# Swap by swap: a minibinder against mitochondrial isocitrate dehydrogenase subunit 1

The target was mitochondrial isocitrate dehydrogenase [NAD] subunit 1: MAGAVQSVFKAAHVPVEFETFDLSSYNPATDGNKLKQAMDSIKRNKIALKGILHTPVSRLGHISLNVGMRKDLDIYASLSLIRNMDGKWATRQQNVDIAMIRENTEGEYSGLEHAPVAGVVESLKVVTREKTERIARFAFDFALKNGRKKVTCIHKANIMKLGDGLFLKTCREIAKEYESSGIKFEDMIVDNASMQLVSRPSQFDVIVCGNLYGNILSNIGAALIGGPGIVPGANIGRNYAVFEPGCRHVGASIKGSNTANPTALLLSSIHMLRSLELDDHADRISKALHKVLAEGKVLTPDLDGKATTTDFTKEIIANL

The starting design was a 63-residue minibinder: GFFDDVDDEDWEEEMKYFSDDDDGIFRMKLFRNKKDPNEFLLLLYFKDKDGNEYKYKIPFLVD

Structure prediction before any mutation:
């Protein structure tokens, strides 16, 4: 999939060069320099495009590659864009245009575990006011910049009154600072939000939440619009941005079959070009991509088509 | 059923939500893979007031 992006960029004469690192089979025991070199490149360039990575979790206490990168770079805002496309593949819902914004540096599955005695393990969900403030500000700033009308805070404060209560309270306080903007603020319990997303997804605009709830909702949303192969994303912090697909493909194990949909990564790369102020190149690639999707003649299997990754990529290039 | 196909040996239930109201019948279970703690499986069923059924099995990763 990364090769598809590079081919499209070359054909569109995009004035960027890639420092490429293959982390798809990364083993921290034997490959320590690869990760360091990639991280050094990101710190120099401030920006990166990354495919979906899955690291082995066979060792207790080891942080996954994705978690380690996010913490080291402090790319705290995970953005996923869930939008209906003008295409012919089977969908049950229309008029979906959701920006999912997740706090991805704390919360559930932070790795804070201990065994105080044999047979007992404790795991911590951590919510802090400081990190909630910054993700809430990110969500409202995103809404202002992109002409969005509503921010919905997702939580389970009815049960986790302290942790999720702090998240909700802090989001409400930040919402007051943006009150003059005209952007509406609401909250919704994650359980109800899951039902509402399936039944009436068009009610949602910008969603702000913790990492687990955001993964639940973004994957529901992806399924509604045609699957994760068309969901772009980014992880954004104060100093760095890493663009990647917004939802993790479980079917990544079929990568060698030349059938993976490069659309999510291409859309992510288009957003990367816009962040570099290369809007003309971004527009050209976006137009070609959306034309191929709308015509529906050359589509990968996840979009009910028969095209290979290579054929799909060639069709995009032909429409540049 | 739809929710009963999940193997207790491989999957641990993390979250369950059931609702039956004027909007319809909604059932959701979230499972976590016991062998890969970053892997989740979401089973979602919704039947709206008009009788339309929506069934989703959504595997995903959280890391």

The binder laid a four-stranded sheet across the target's helices around Asp191–Ser199 and Leu212–Leu224. Target loops carrying His54, Arg92, Tyr109 and Arg248–Val250 bordered the site. Every structure and binding outcome here was computed, and none was measured.

## Round 1: F46E and L61Q

Adding F46E and L61Q was predicted to weaken binding. The binder's Phe46, on strand 3, had rested on the target's Met195, Val198 and Ser199. Glutamate kept Val198 and formed a salt bridge with target Arg92. On strand 4, Gln61 kept leucine's contact with target Arg248 but lost His54. The salt bridge apparently could not repay the lost nonpolar packing, though either swap could have been responsible.

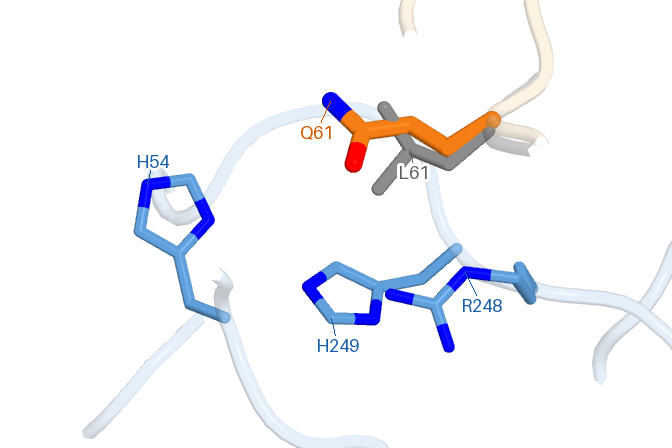
L61Q near target His54, Arg248 and His249, with the old side chain gray, the new one orange and target residues blue. In every panel, a dashed line is a polar contact in that particular model; the text counts only contacts that most of the models share.

## Round 2: L44I and F60W

I'd call L44I with F60W a predicted loser for binding. The binder's Ile44 touched target Val198 and Ile220, as leucine had. Trp60, on strand 4, stayed against target Ile216 and Asn219 and hydrogen-bonded to Asn215. Elsewhere the binder's tail gained contacts, while its Met15, Arg32 and Tyr56 lost some. The new shapes may have shifted how the sheet sat.

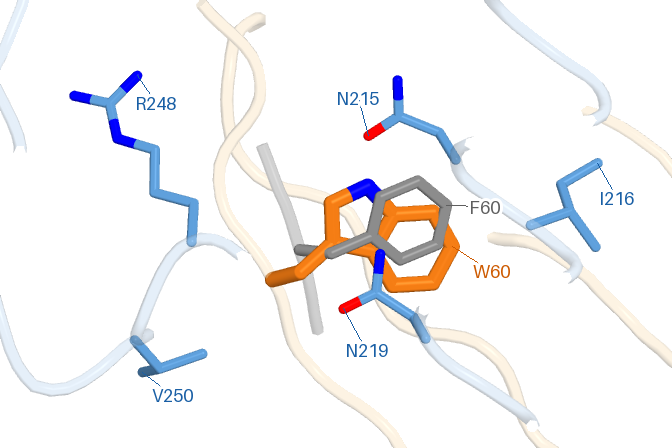
F60W beside target Asn215, Ile216 and Asn219.

## Round 3: F46Y

In the F46Y mutant, modelled binding was essentially preserved, and the starting design remained the best so far. Tyrosine covered the target's Met195, Val198 and Ser199 just as phenylalanine had. The ring seemed to do the work, with the hydroxyl merely tolerated.

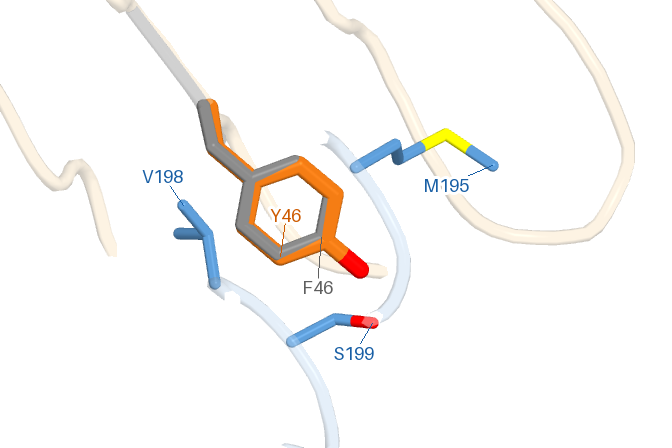
F46Y beside target Met195, Val198 and Ser199.

## Round 4: P59R

Per the model, P59R probably left recognition intact, and it was not kept. The binder's Pro59, on strand 4, had leaned on target Val250. Arginine did too, and added a backbone-to-backbone hydrogen bond with it. Binder Met15 and Ile58 lost contacts with target Ile216 and Ala223, respectively, perhaps offsetting the gain.

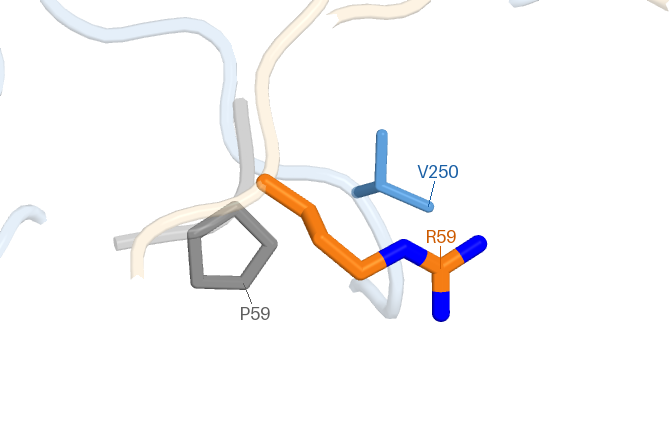
P59R next to target Val250.

## Round 5: S19E and D63L

The S19E/D63L variant was a weaker predicted binder than the best design so far. Neither serine nor glutamate at binder position 19 touched the target consistently. At the binder's C-terminus, Leu63 retained a backbone hydrogen bond to target Arg70 but gave up aspartate's hydrogen bond to Asn66 and salt bridge with Arg248. Losing those polar links was a plausible cause, although Glu19 could have contributed.

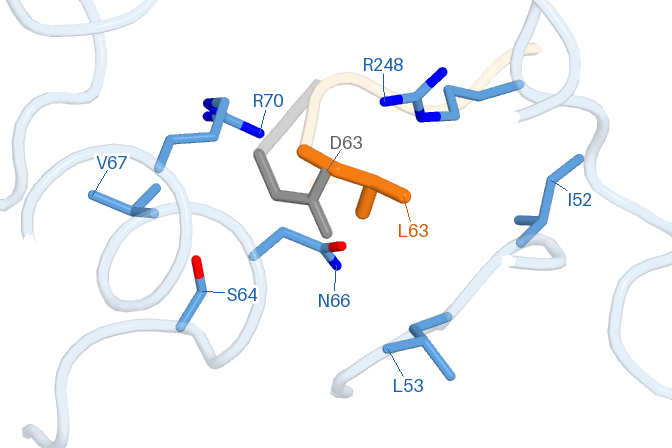
D63L among target residues including Asn66, Arg70 and Arg248.

## Round 6: F26I

Introducing F26I was expected to make binding far weaker. The binder's Phe26, on strand 2, had lain against target Ser194 and Met195. With isoleucine, the complex could not be placed reliably, so there were no new contacts to inspect. A shorter, branched side chain probably could not replace the broad ring against this helix.

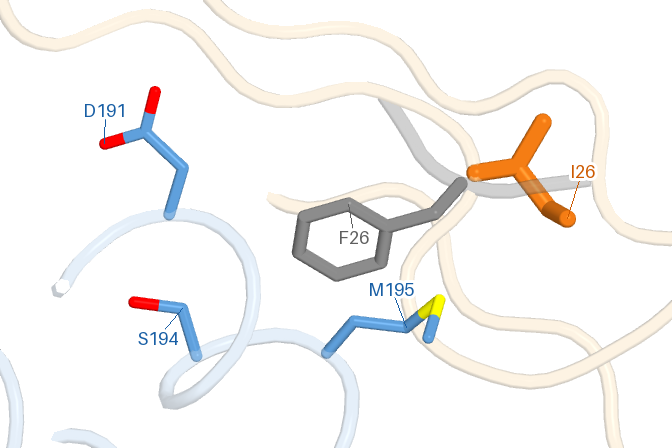
F26I overlaid on the earlier design's pose, near target Asp191, Ser194 and Met195.

## Round 7: E14Y

I'd rate E14Y a heavy loser for predicted binding. The binder's Glu14, on strand 1, had hydrogen-bonded to target Tyr109, and the variant had no trustworthy docked structure. A carboxylate is a good partner for a tyrosine hydroxyl, so the swap may have removed an anchor or crowded the site.

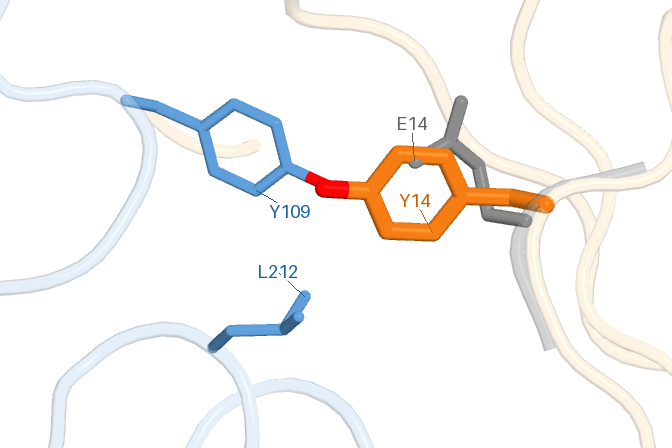
E14Y overlaid on the earlier design's pose, near target Tyr109 and Leu212.

## Round 8: P59H

With P59H, computed binding held about level, so proline stayed. Like arginine, histidine packed on target Val250 and made a backbone hydrogen bond with it, while contacts elsewhere came and went. Replacing proline frees a backbone NH, but the added bond brought no clear benefit with either residue.

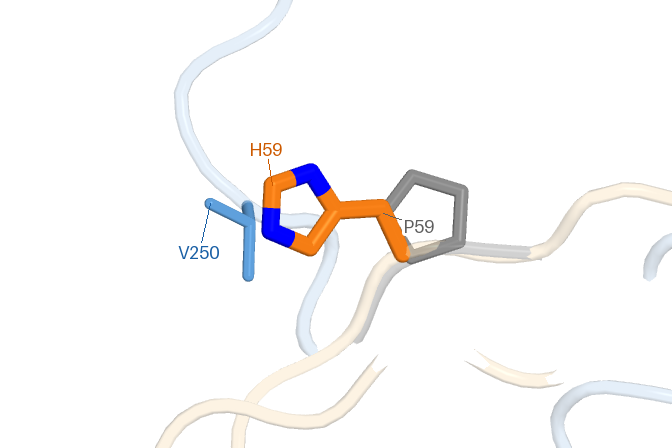
P59H next to target Val250.

## Round 9: L30I and F46D

Per the model, L30I with F46D probably impaired recognition severely. The binder's Leu30, on strand 2, had packed on target Ile216, and Phe46 on the patch around target Val198. No dependable bound arrangement emerged. Putting a short, charged residue on that largely nonpolar patch was a likely problem, echoing round 1, but neither acid was tested alone.

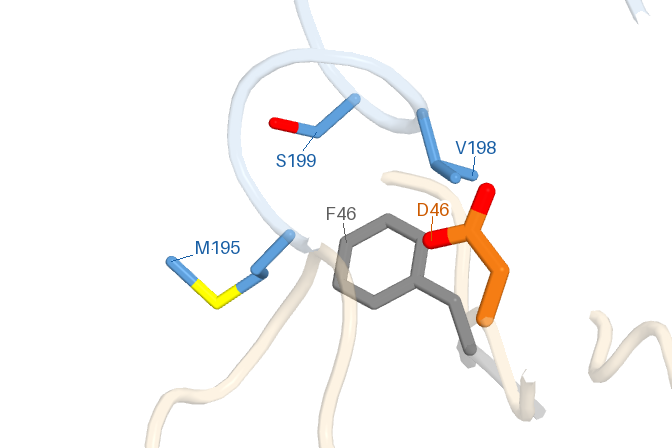
F46D overlaid on the earlier design's pose, near target Met195, Val198 and Ser199.

## Round 10: S19V and N38S

The S19V/N38S variant was a stronger predicted binder and became the best design so far. On strand 1, Val19 packed against target Asp191 and Met195, where serine had made no lasting contact. Binder Tyr17 also reached target Val190, Asp21 reached Met195, and Met15 moved from Ile216 to Leu212.

Binder loop residue 38 only grazed the target before and after. Valine, which suits strands and adds nonpolar surface, looked the likelier contributor, but the swaps were never separated.

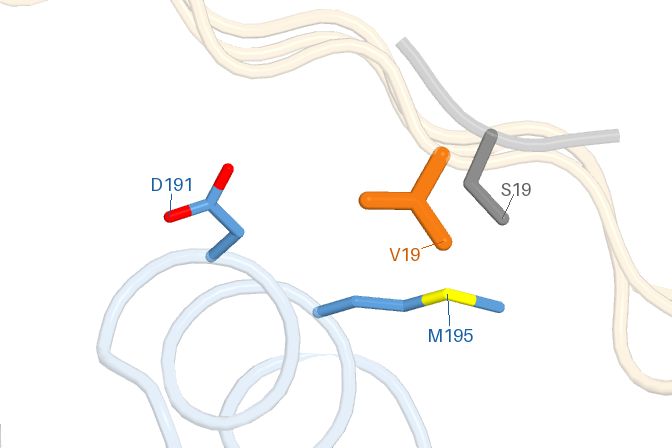
S19V beside target Asp191 and Met195.

## Round 11: Y17F

Adding Y17F was predicted to tighten binding further, and it was carried forward with S19V and N38S. Phenylalanine, on strand 1, packed on target Val190 and Asp191 as tyrosine had. Binder Leu42 gained target Ile216, while Met28 left Ser194. These contacts did not clearly explain the gain. Possibly the hydroxyl had been shedding water without finding a good partner.

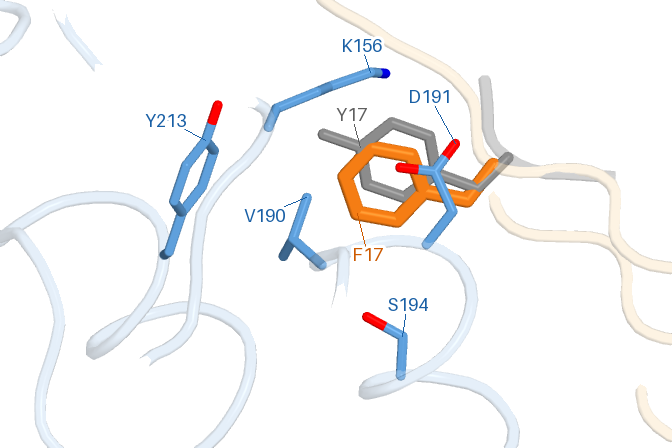
Y17F among target residues including Lys156, Val190 and Asp191.

## Round 12: D23L and F46Y

I'd call D23L with F46Y neutral for predicted binding, and neither was kept. In the best design so far, the binder's loop residue Asp23 hydrogen-bonded to target Gln196. Leucine packed against target Arg200 instead, while Tyr46 maintained phenylalanine's contacts. That hydrogen bond therefore seemed replaceable.

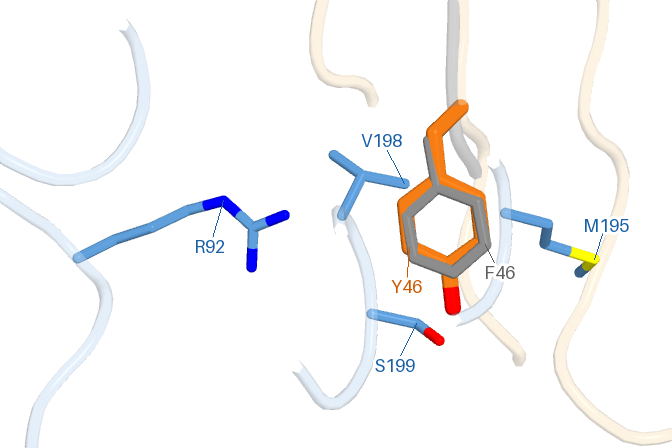
F46Y near target Arg92, Met195, Val198 and Ser199.

## Round 13: F46Y

With F46Y alone on the improved design, modelled binding was again about unchanged, so Phe46 stayed. Tyrosine held target Val198 and Ser199 but lost Met195, and binder Leu61 lost target His249. Either ring appeared to serve.

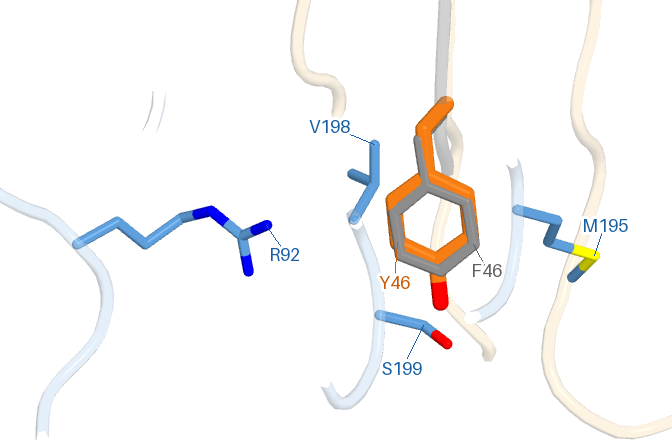
F46Y alongside target Arg92, Met195, Val198 and Ser199.

## Round 14: M28I and D63G

Per the model, M28I with D63G probably damaged recognition badly. The binder's Met28, on strand 2, had been packing on target Ile216, and Asp63 had bonded to target Arg70 and Arg248. The variant gave no reliable complex. Glycine cannot form the salt bridge, and isoleucine lacks methionine's flexible reach, so either could have mattered.

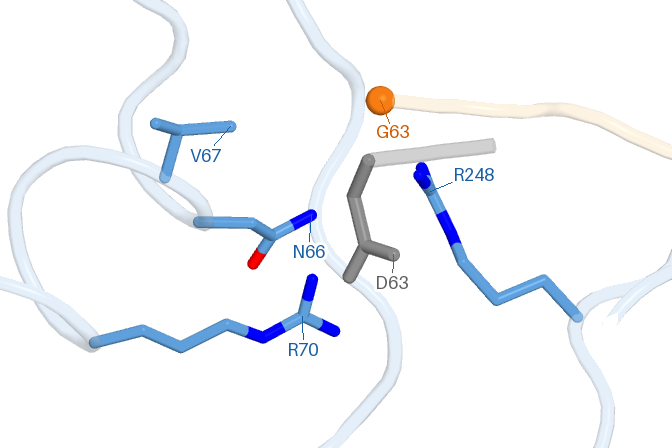
D63G overlaid near target Asn66, Val67, Arg70 and Arg248.

## What this target wants

The best design overall carried Y17F, S19V and N38S, and was predicted to bind far better than the start: GFFDDVDDEDWEEEMKFFVDDDDGIFRMKLFRNKKDPSEFLLLLYFKDKDGNEYKYKIPFLVD

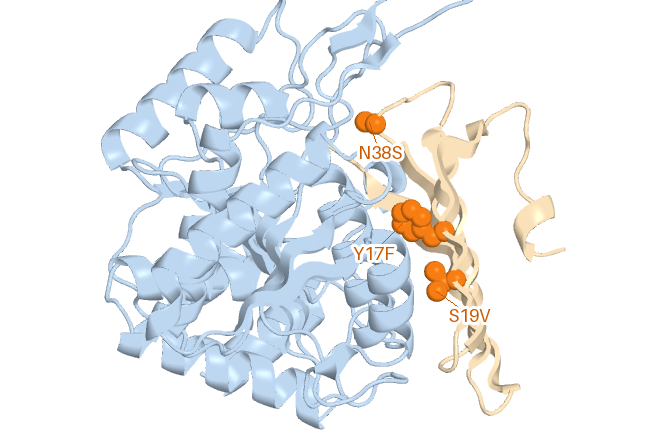
The whole final complex, with the target pale blue, the binder pale orange and side chains that differ from the start as orange spheres.

The predictions favored a broad nonpolar sheet face against the target's helices. Near target Val190–Ser199, that meant binder Phe17 rather than tyrosine, Phe26 rather than isoleucine, probably Val19, and phenylalanine or tyrosine at 46. Binder Met28, Leu30, Leu42, Leu44, Tyr56, Ile58 and Phe60 covered the target's Asn215–Leu224 stretch, with Leu61 against the Arg248 loop.

At the edges, the predictions favored keeping binder Glu14 for target Tyr109 and probably Asp63 for target Arg248. Binder positions 23 and 59 looked tolerant.

They argued against F26I and E14Y and, with less certainty because those swaps came in pairs, against acids at 46, losing Asp63, or isoleucine at 28, 30 or 44. A new hydrogen bond or salt bridge did not by itself ensure better predicted binding.